Biochemist: The target is a putative thioredoxin from Segatella buccae, and the binder is a nanobody of 115 residues.

The target sequence is: MTGKWILGLAALSLVCTTACSRKGTTAGPQGGDTATSVADTATAAAPDTASGHVTELSTALFKQRVNDYESHPGKWVFKGDKPAVIDFYATWCKPCMMLAPVVESIAAEYGDKVDFYKVDIDREPELARIFKIDAIPLLLFVPKNGEPRPYTGGQDRASVVKMLKSVM

The starting design is: QVQLVESGGALVQPGGSLRLSCAASGFTVSRYSMRWYRQAPGKEREWVAGMGPLGSITSYEDSVKGRFTISRDDARNTVYLQMNSLKPEDTAVYYCNVKIKGDYWGQGTQVTVSS

The predicted pose of the binder on its target:
Amino acid sequence: MTGKWILGLAALSLVCTTACSRKGTTAGPQGGDTATSVADTATAAAPDTASGHVTELSTALFKQRVNDYESHPGKWVFKGDKPAVIDFYATWCKPCMMLAPVVESIAAEYGDKVDFYKVDIDREPELARIFKIDAIPLLLFVPKNGEPRPYTGGQDRASVVKMLKSVM
Amino acid sequence: QVQLVESGGALVQPGGSLRLSCAASGFTVSRYSMRWYRQAPGKEREWVAGMGPLGSITSYEDSVKGRFTISRDDARNTVYLQMNSLKPEDTAVYYCNVKIKGDYWGQGTQVTVSS
């Protein structure tokens, strides 16, 4: 894995000029990297670039937060601390786009008790293949203990919340 | 050059069936999401059905679900729309669509459902 975690550094236009000469003793010029990071917290938590209460999953983030299917082939080993909901969608799928705000609204209410994720099947076809998804929208309800449960039923808030409560 | 050619549109009676074809060239249908849209007179073009890449993930607009089936034949590089239990409301020009860098459309094929 050669991908480096991005430091979360935006632009490095810094206040390096303030630290150059704060001594009682004159020192010669020293090779200070003026772009020296003010904080070296490169270990900051994994980025959540998705807005709102539903987190977009890549295949890599799925393995970190949900199930590392390469470590335990053929076996479901859930990595989350809370039940989860995963919304499999595509941007060309009009019913998926209509479901998305419903899931966001539910996530706003239940986010403290349930993790909410979404997966774009065009960007993450491997995840779609692993779950043998043949129709979208599909909500995958993941209990803390036990196997994930696919759901293609009613997309209204009440129907989705009913299914959500069954895995809480 | 990306090209989509629809065919199979016809005049049919209510309750009838029709299969539309979308012959694709310049790309491989199994590598992209393929979609069907339709446009009735005086209405905006509306999405009907879609199929994802690398497999057969499908989705349908509610009014056609259970009646229409999207499929493809990778050997012929062709996408189909099987339309059953046709209704007058299904009367429209039907278009095949793919998005690669931008959207590509065929010229459409007319479907008319009338007694």

How does this design sit on the target?

Structural biologist: The structures are computed rather than measured, as is every gain, loss or lack of change we discuss. Numbering runs sequentially along each chain, with no antibody scheme.

The binder gathers around the target's loop residue W92. In CDR1, S33 and R35 lie against it, and S33 also hydrogen bonds to the target's W92 and D122. The framework residue W47 hydrogen bonds to the backbone of W92 and covers the target from W92 to P95. In CDR2, I57 rests on the target's I121 and the loop from I133 to I136, while T58 pairs with that loop, backbone to backbone. The binder's S59 nestles against the target's W92, C93 and I136.

Biochemist: The first trial is T to F at position 58, the binder residue whose backbone hydrogen bonds to the target's D134 and I136. What happens?

Structural biologist: The edit is predicted to be harmless, with no real gain either, so the starting design stays. F58 makes the same hydrogen bonds. They belong to the main chain, which probably explains why a ring can replace the threonine.

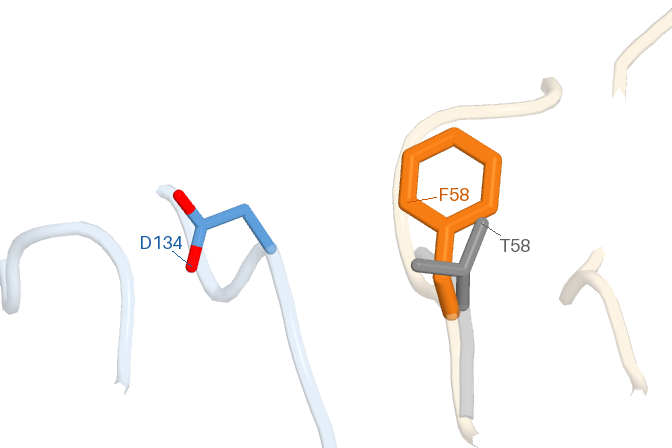
The edit T to F at position 58 beside the target's D134, with the old side chain in gray, the new one in orange and target residues in blue. Here and below, any dashes link polar atoms that lie close in one sampled model; the description keeps to bonds found in a majority of the models.

Biochemist: What about R to F at position 35 together with S to Q at position 59? Both original residues touch the target's W92, and the serine also meets C93 and hydrogen bonds to the backbone of I136.

Structural biologist: This pair is predicted to be very harmful, and the binder has no reliable placement. Glutamine may be too long for the serine's niche, but either edit could be responsible.

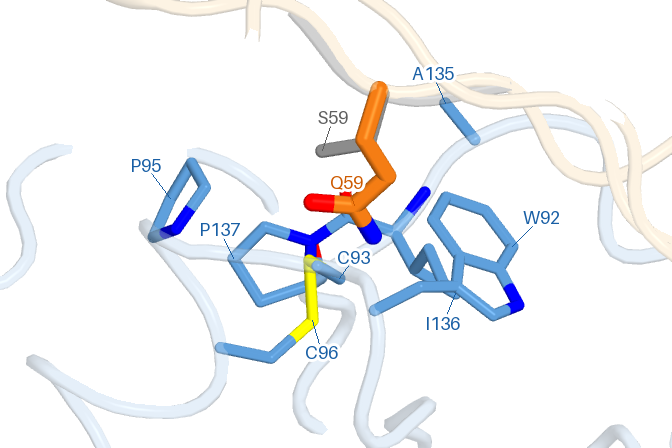
The edit S to Q at position 59, with target residues including W92, C93 and I136.

Biochemist: Suppose that serine changes alone, S to N at position 59, where it sits against the target's W92, C93 and I136.

Structural biologist: That is predicted to be severely harmful, leaving no trustworthy model of the complex. Asparagine can hydrogen bond too, so polarity alone seems insufficient. The site probably needs the small size and short reach of serine's hydroxyl.

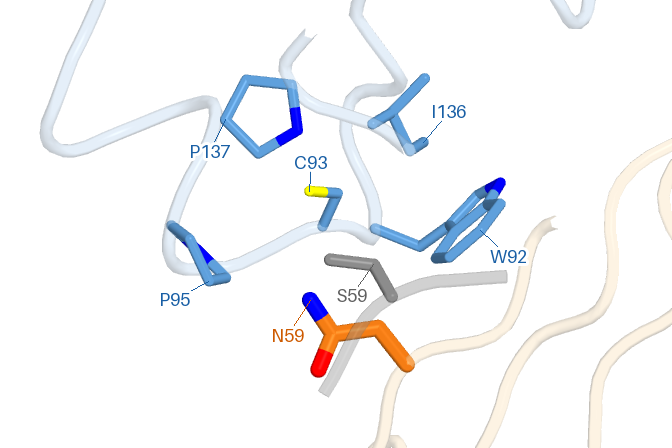
The edit S to N at position 59, near the target's W92, C93 and I136.

Biochemist: Next is G to M at position 50 in CDR2. The glycine only grazes the target's W92.

Structural biologist: Methionine is predicted to be highly harmful, and the binding arrangement becomes uncertain. A light contact need not mean spare room: having no side chain here may be what lets the target's tryptophan come close.

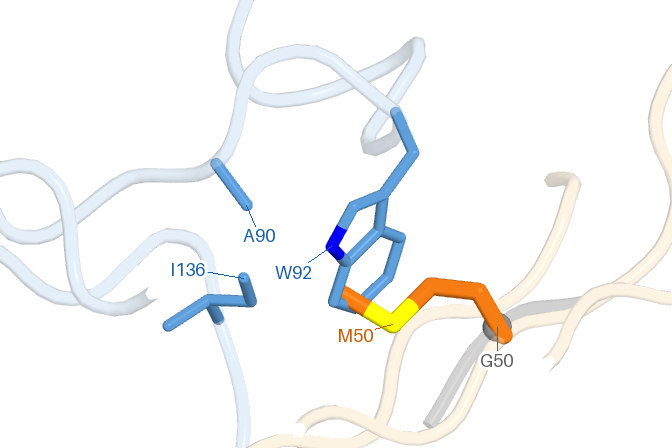
The edit G to M at position 50, with the target's A90, W92 and I136.

Biochemist: And S to P at position 59, replacing the serine that hydrogen bonds to the target's I136?

Structural biologist: It is predicted to be very harmful, with no dependable fit to the target. Proline has neither a hydroxyl nor a backbone NH, and it constrains the chain. It plausibly cannot reproduce the serine's bond and may disturb the pairing next door.

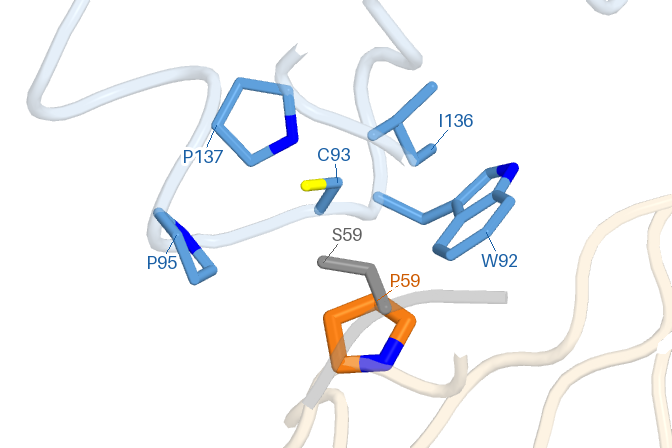
The edit S to P at position 59, near the target's W92, C93 and I136.

Biochemist: In CDR1, the binder's R31 has no consistent contact with the target. How does R to L at position 31 fare?

Structural biologist: It is predicted to be helpful, and this becomes the best design so far. L31 makes no consistent contact either, but the binder's L54 now rests on P125 in a target helix. The effect may be indirect, through the way the loops settle, though the contacts don't show how.

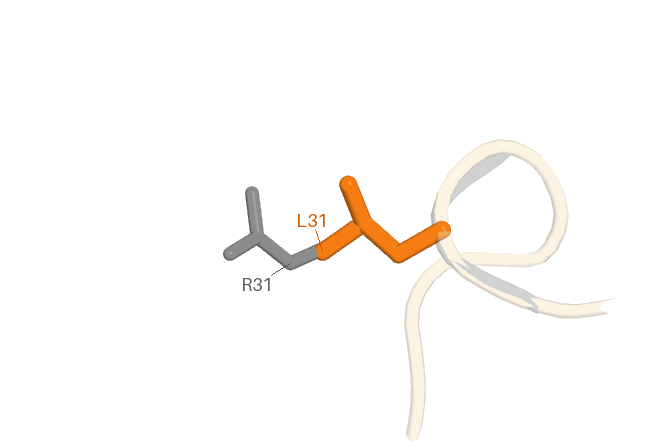
The edit R to L at position 31, with no target residue close enough to be drawn.

Biochemist: Keeping L31, the next trial combines I to L at position 57 with S to P at position 59. The isoleucine lies on the target's I121, D134, A135 and I136, and the serine on W92, C93 and I136.

Structural biologist: Together they are predicted to be strongly harmful, and no convincing complex emerges. The proline does such damage alone, so we learn little about the leucine.

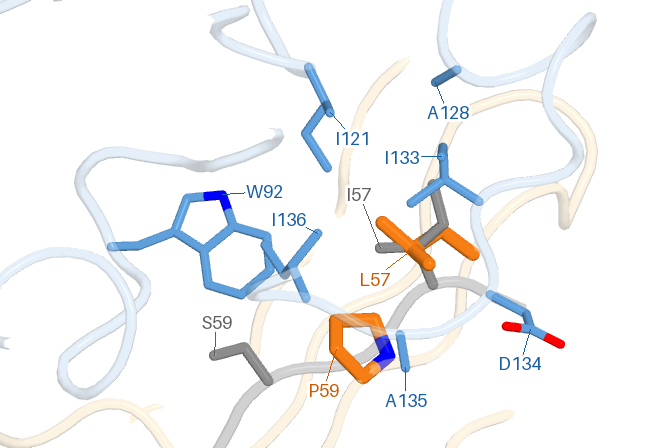
The edits I to L at position 57 and S to P at position 59, with target residues including W92, I121 and I136.

Biochemist: What of G to M at position 52 with S to Y at position 56? The glycine brushes the target's W92 and I121, and the serine just reaches D134.

Structural biologist: The combination is predicted to be very harmful, and the binder's position is left in doubt. Methionine may crowd the space beside the target's W92, although this trial cannot separate it from the tyrosine.

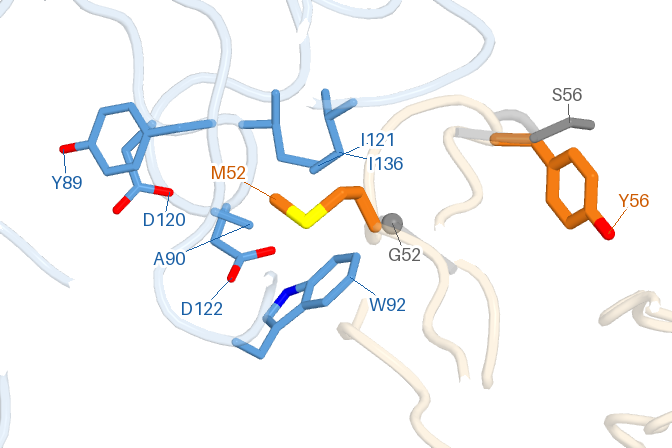
The edits G to M at position 52 and S to Y at position 56, with target residues including W92, I121 and D122.

Biochemist: Now G to A at position 50, at the edge of the target's W92, comes with I to V at position 57, which contacts I121 and D134 to I136.

Structural biologist: Though each differs by a single carbon, the pair is predicted to be severely harmful, with no reliable docking. Given the methionine result at position 50, even a methyl group may be too much there, but neither edit is isolated.

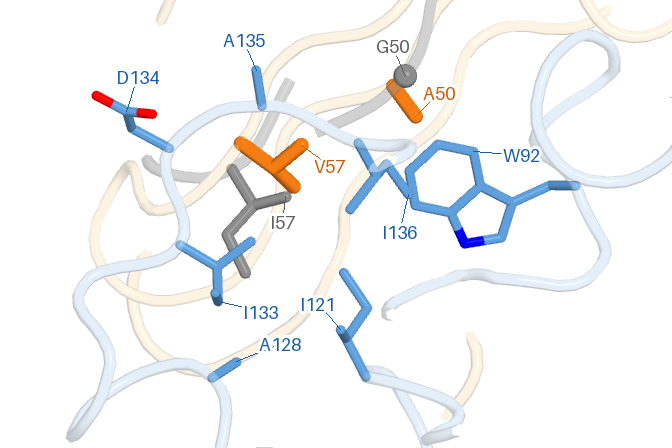
The edits G to A at position 50 and I to V at position 57, with target residues including W92, I121 and I136.

Biochemist: How about T to D at position 58, where the binder's backbone pairs with the target's D134 and I136?

Structural biologist: Aspartate is predicted to be very harmful, and the complex is no longer well defined. Since phenylalanine is tolerated, bulk is an unlikely cause. A negative charge may be repelled by the target's D134, and aspartate is also poorly suited to an extended strand.

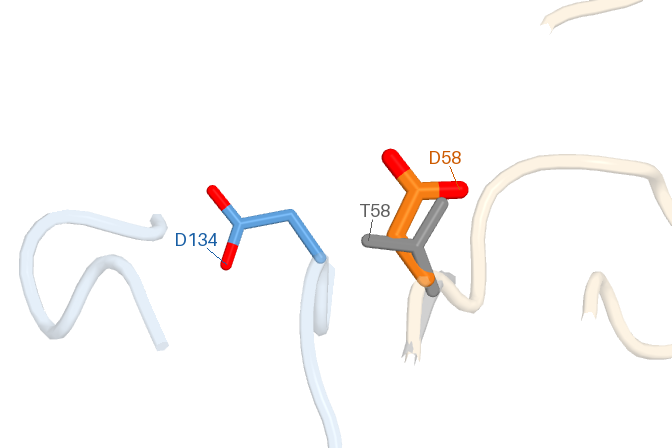
The edit T to D at position 58, beside the target's D134.

Biochemist: Then take T to K at position 58 with S to D at position 59. Both original residues hydrogen bond to the backbone of the target loop carrying I136.

Structural biologist: These edits are predicted to be highly harmful, giving no credible placement. Lysine might suit the nearby target D134, but any benefit could be masked by a carboxylate in the serine's tight niche. The lysine's own effect remains unknown.

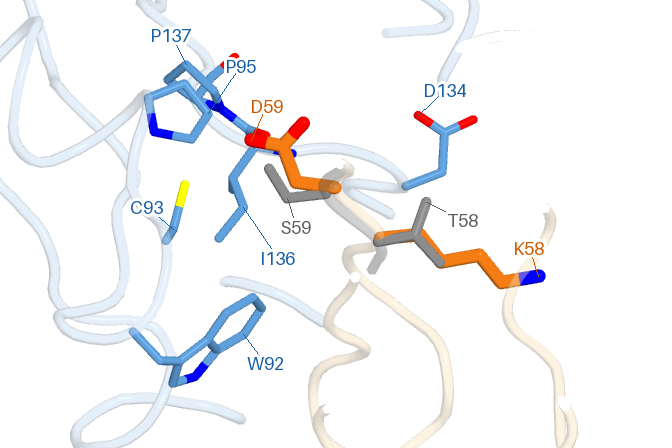
The edits T to K at position 58 and S to D at position 59, with target residues including W92, D134 and I136.

Biochemist: The binder's R35 lies against the target's W92. What does R to Y at position 35 do?

Structural biologist: The swap is predicted to be very harmful, and the binder finds no clear seat. Arginine is flexible and can lay its positive charge against a tryptophan ring. A rigid, neutral aromatic probably cannot copy that arrangement.

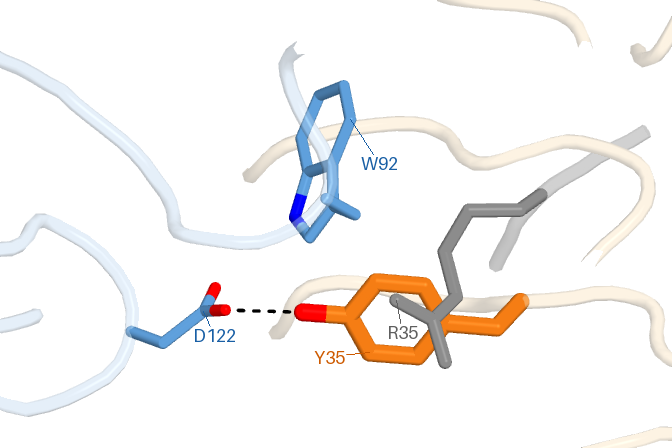
The edit R to Y at position 35, with the target's W92 and D122.

Biochemist: Nearby is S to I at position 33. This serine touches the target's W92 and hydrogen bonds to both W92 and D122.

Structural biologist: Isoleucine is predicted to be strongly harmful, with no dependable structure for the complex. It removes the hydroxyl and adds a branched, greasy group near an acidic target residue. Crowding could matter as much as the missing hydrogen bonds, or more.

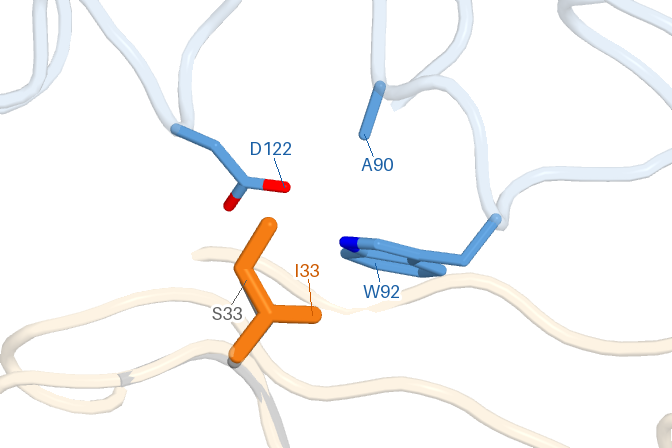
The edit S to I at position 33, with the target's A90, W92 and D122.

Biochemist: What about G to F at position 52, where the binder lightly touches the target's W92 and I121?

Structural biologist: The ring is predicted to be very harmful, and the fit becomes unreliable. As with the pair containing methionine here, the likely trouble is a large side chain where there was none. The loop may also depend on glycine's backbone freedom.

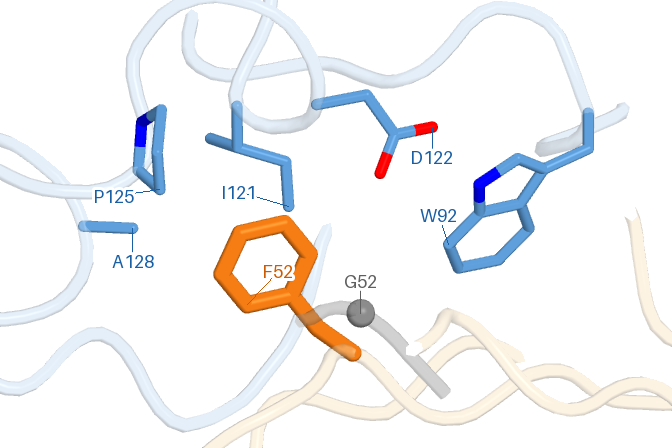
The edit G to F at position 52, with target residues including W92, I121 and D122.

Biochemist: And R to H at position 35, replacing the arginine that leans on the target's W92?

Structural biologist: Histidine is predicted to be severely harmful, leaving the binding mode unresolved. It is shorter than arginine and mostly uncharged at neutral pH. Every variant with a ring here fares badly, which suggests that arginine's reach or charge matters.

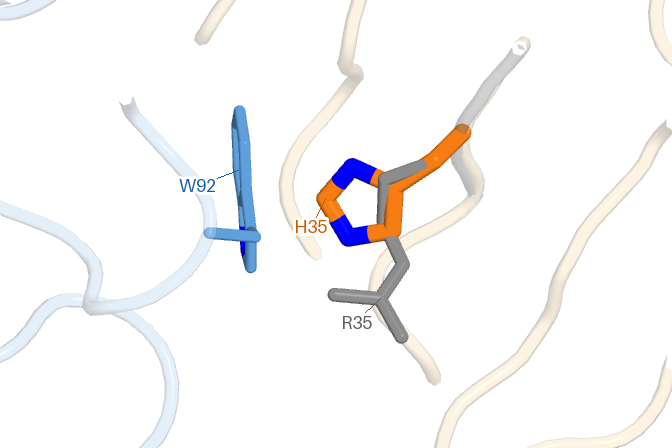
The edit R to H at position 35, beside the target's W92.

Biochemist: Next come I to L at position 57 and T to D at position 58. The isoleucine rests on the target's I121 and D134 to I136, and the threonine pairs with that loop's backbone.

Structural biologist: The two are predicted to be very harmful, again without a believable complex. The aspartate alone is enough for that, so the leucine still cannot be judged.

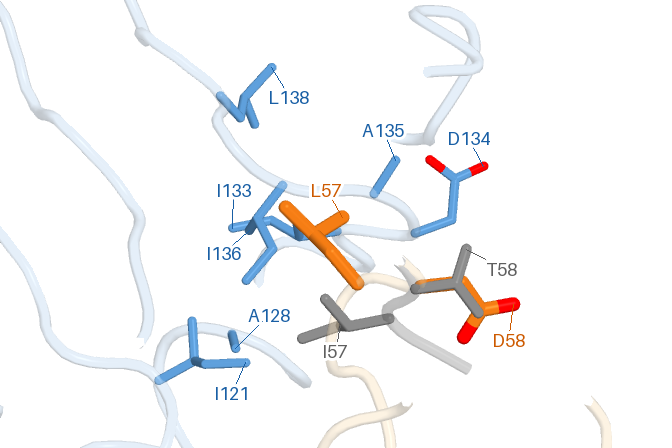
The edits I to L at position 57 and T to D at position 58, with target residues including I121, D134 and I136.

Biochemist: What happens with S to F at position 56 plus I to D at position 100? The serine only skims the target's D134, and the isoleucine, in CDR3, has no lasting target contact.

Structural biologist: This pair is predicted to be helpful, and both edits join L31 in the best design so far. F56 lies against R129 in the target's helix, while D100 makes no lasting contact. The binder shifts, bringing its I57 onto the target's W92. In exchange, its S33 loses the hydrogen bonds to the target's W92 and D122, and its W47 stops packing against W92.

An aromatic ring against arginine is a plausible source of the gain, but the credit cannot be divided between the edits. It does suggest that methionine at position 52 was the bigger problem in the pair with tyrosine at position 56.

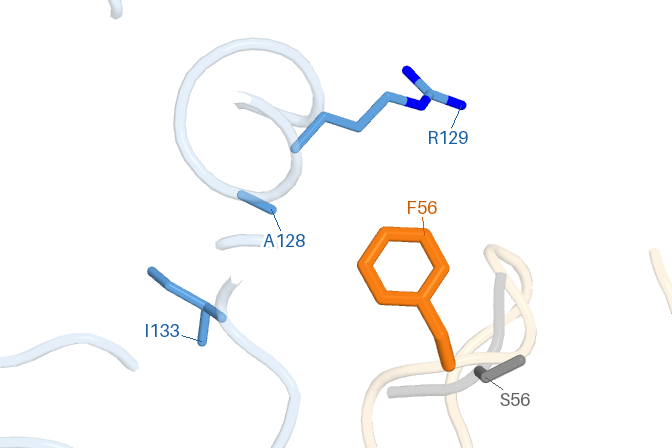
The edit S to F at position 56, with the target's A128, R129 and I133.

Biochemist: On that design, what does I to V at position 57 do? The isoleucine now touches the target's W92, I121, D134 and I136.

Structural biologist: Valine is predicted to be helpful, and it is kept. V57 gives up the target's D134 but retains the hydrophobic W92, I121 and I136. The binder's L54 also reaches the target's I121, and its F56 reaches A128, so the shorter side chain may let the loop settle closer. The same edit was in a harmful pair with alanine at position 50. That casts suspicion on the alanine, although the surrounding design has changed too.

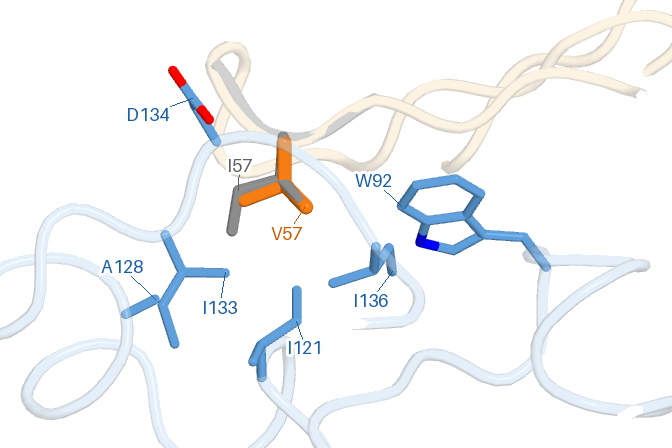
The edit I to V at position 57, with target residues including W92, I121 and I136.

Biochemist: Which design comes out best overall?

Structural biologist: The one with R to L at position 31, S to F at position 56, I to V at position 57 and I to D at position 100. It is predicted to be far better than the start, and its interface is modelled with confidence.

Its sequence is: QVQLVESGGALVQPGGSLRLSCAASGFTVSLYSMRWYRQAPGKEREWVAGMGPLGFVTSYEDSVKGRFTISRDDARNTVYLQMNSLKPEDTAVYYCNVKDKGDYWGQGTQVTVSS

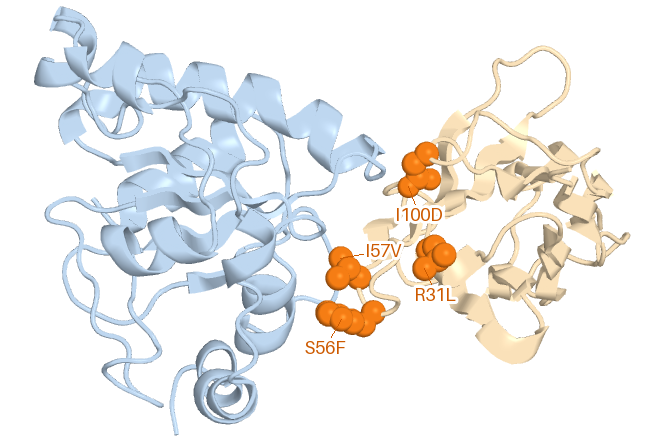
The whole final complex, with the target in pale blue, the binder in pale orange and the side chains that differ from the start as orange spheres.

Biochemist: So what does this target want from a binder?

Structural biologist: The predictions favor a close fit around the target's W92. On the binder, that means a small serine at position 33, a long, positive arginine at 35, and glycines leaving room at 50 and 52. The binder's W47, never varied, hydrogen bonds to the backbone of the target's W92 and covers K94 and P95.

Along the target's D134 to I136 loop, they favor backbone pairing from binder position 58, where threonine or phenylalanine serves, and serine at 59 to hydrogen bond to I136. A compact hydrophobic residue suits position 57, preferably valine in the final setting, against the target's W92, I121 and I136. Toward the target's helix, the binder's P53 meets D122, L54 covers I121 and P125, and the aromatic F56 covers A128 and R129. The binder's L31 and D100 come with gains but have no direct contact to explain them.

The predictions argue against bulk at binder positions 33, 50 and 52, rings at 35, aspartate at 58 and any of the replacements tried for serine at 59. They favor keeping the side chains around the target's W92 snug and adding hydrophobic contact at the rim, along its helix.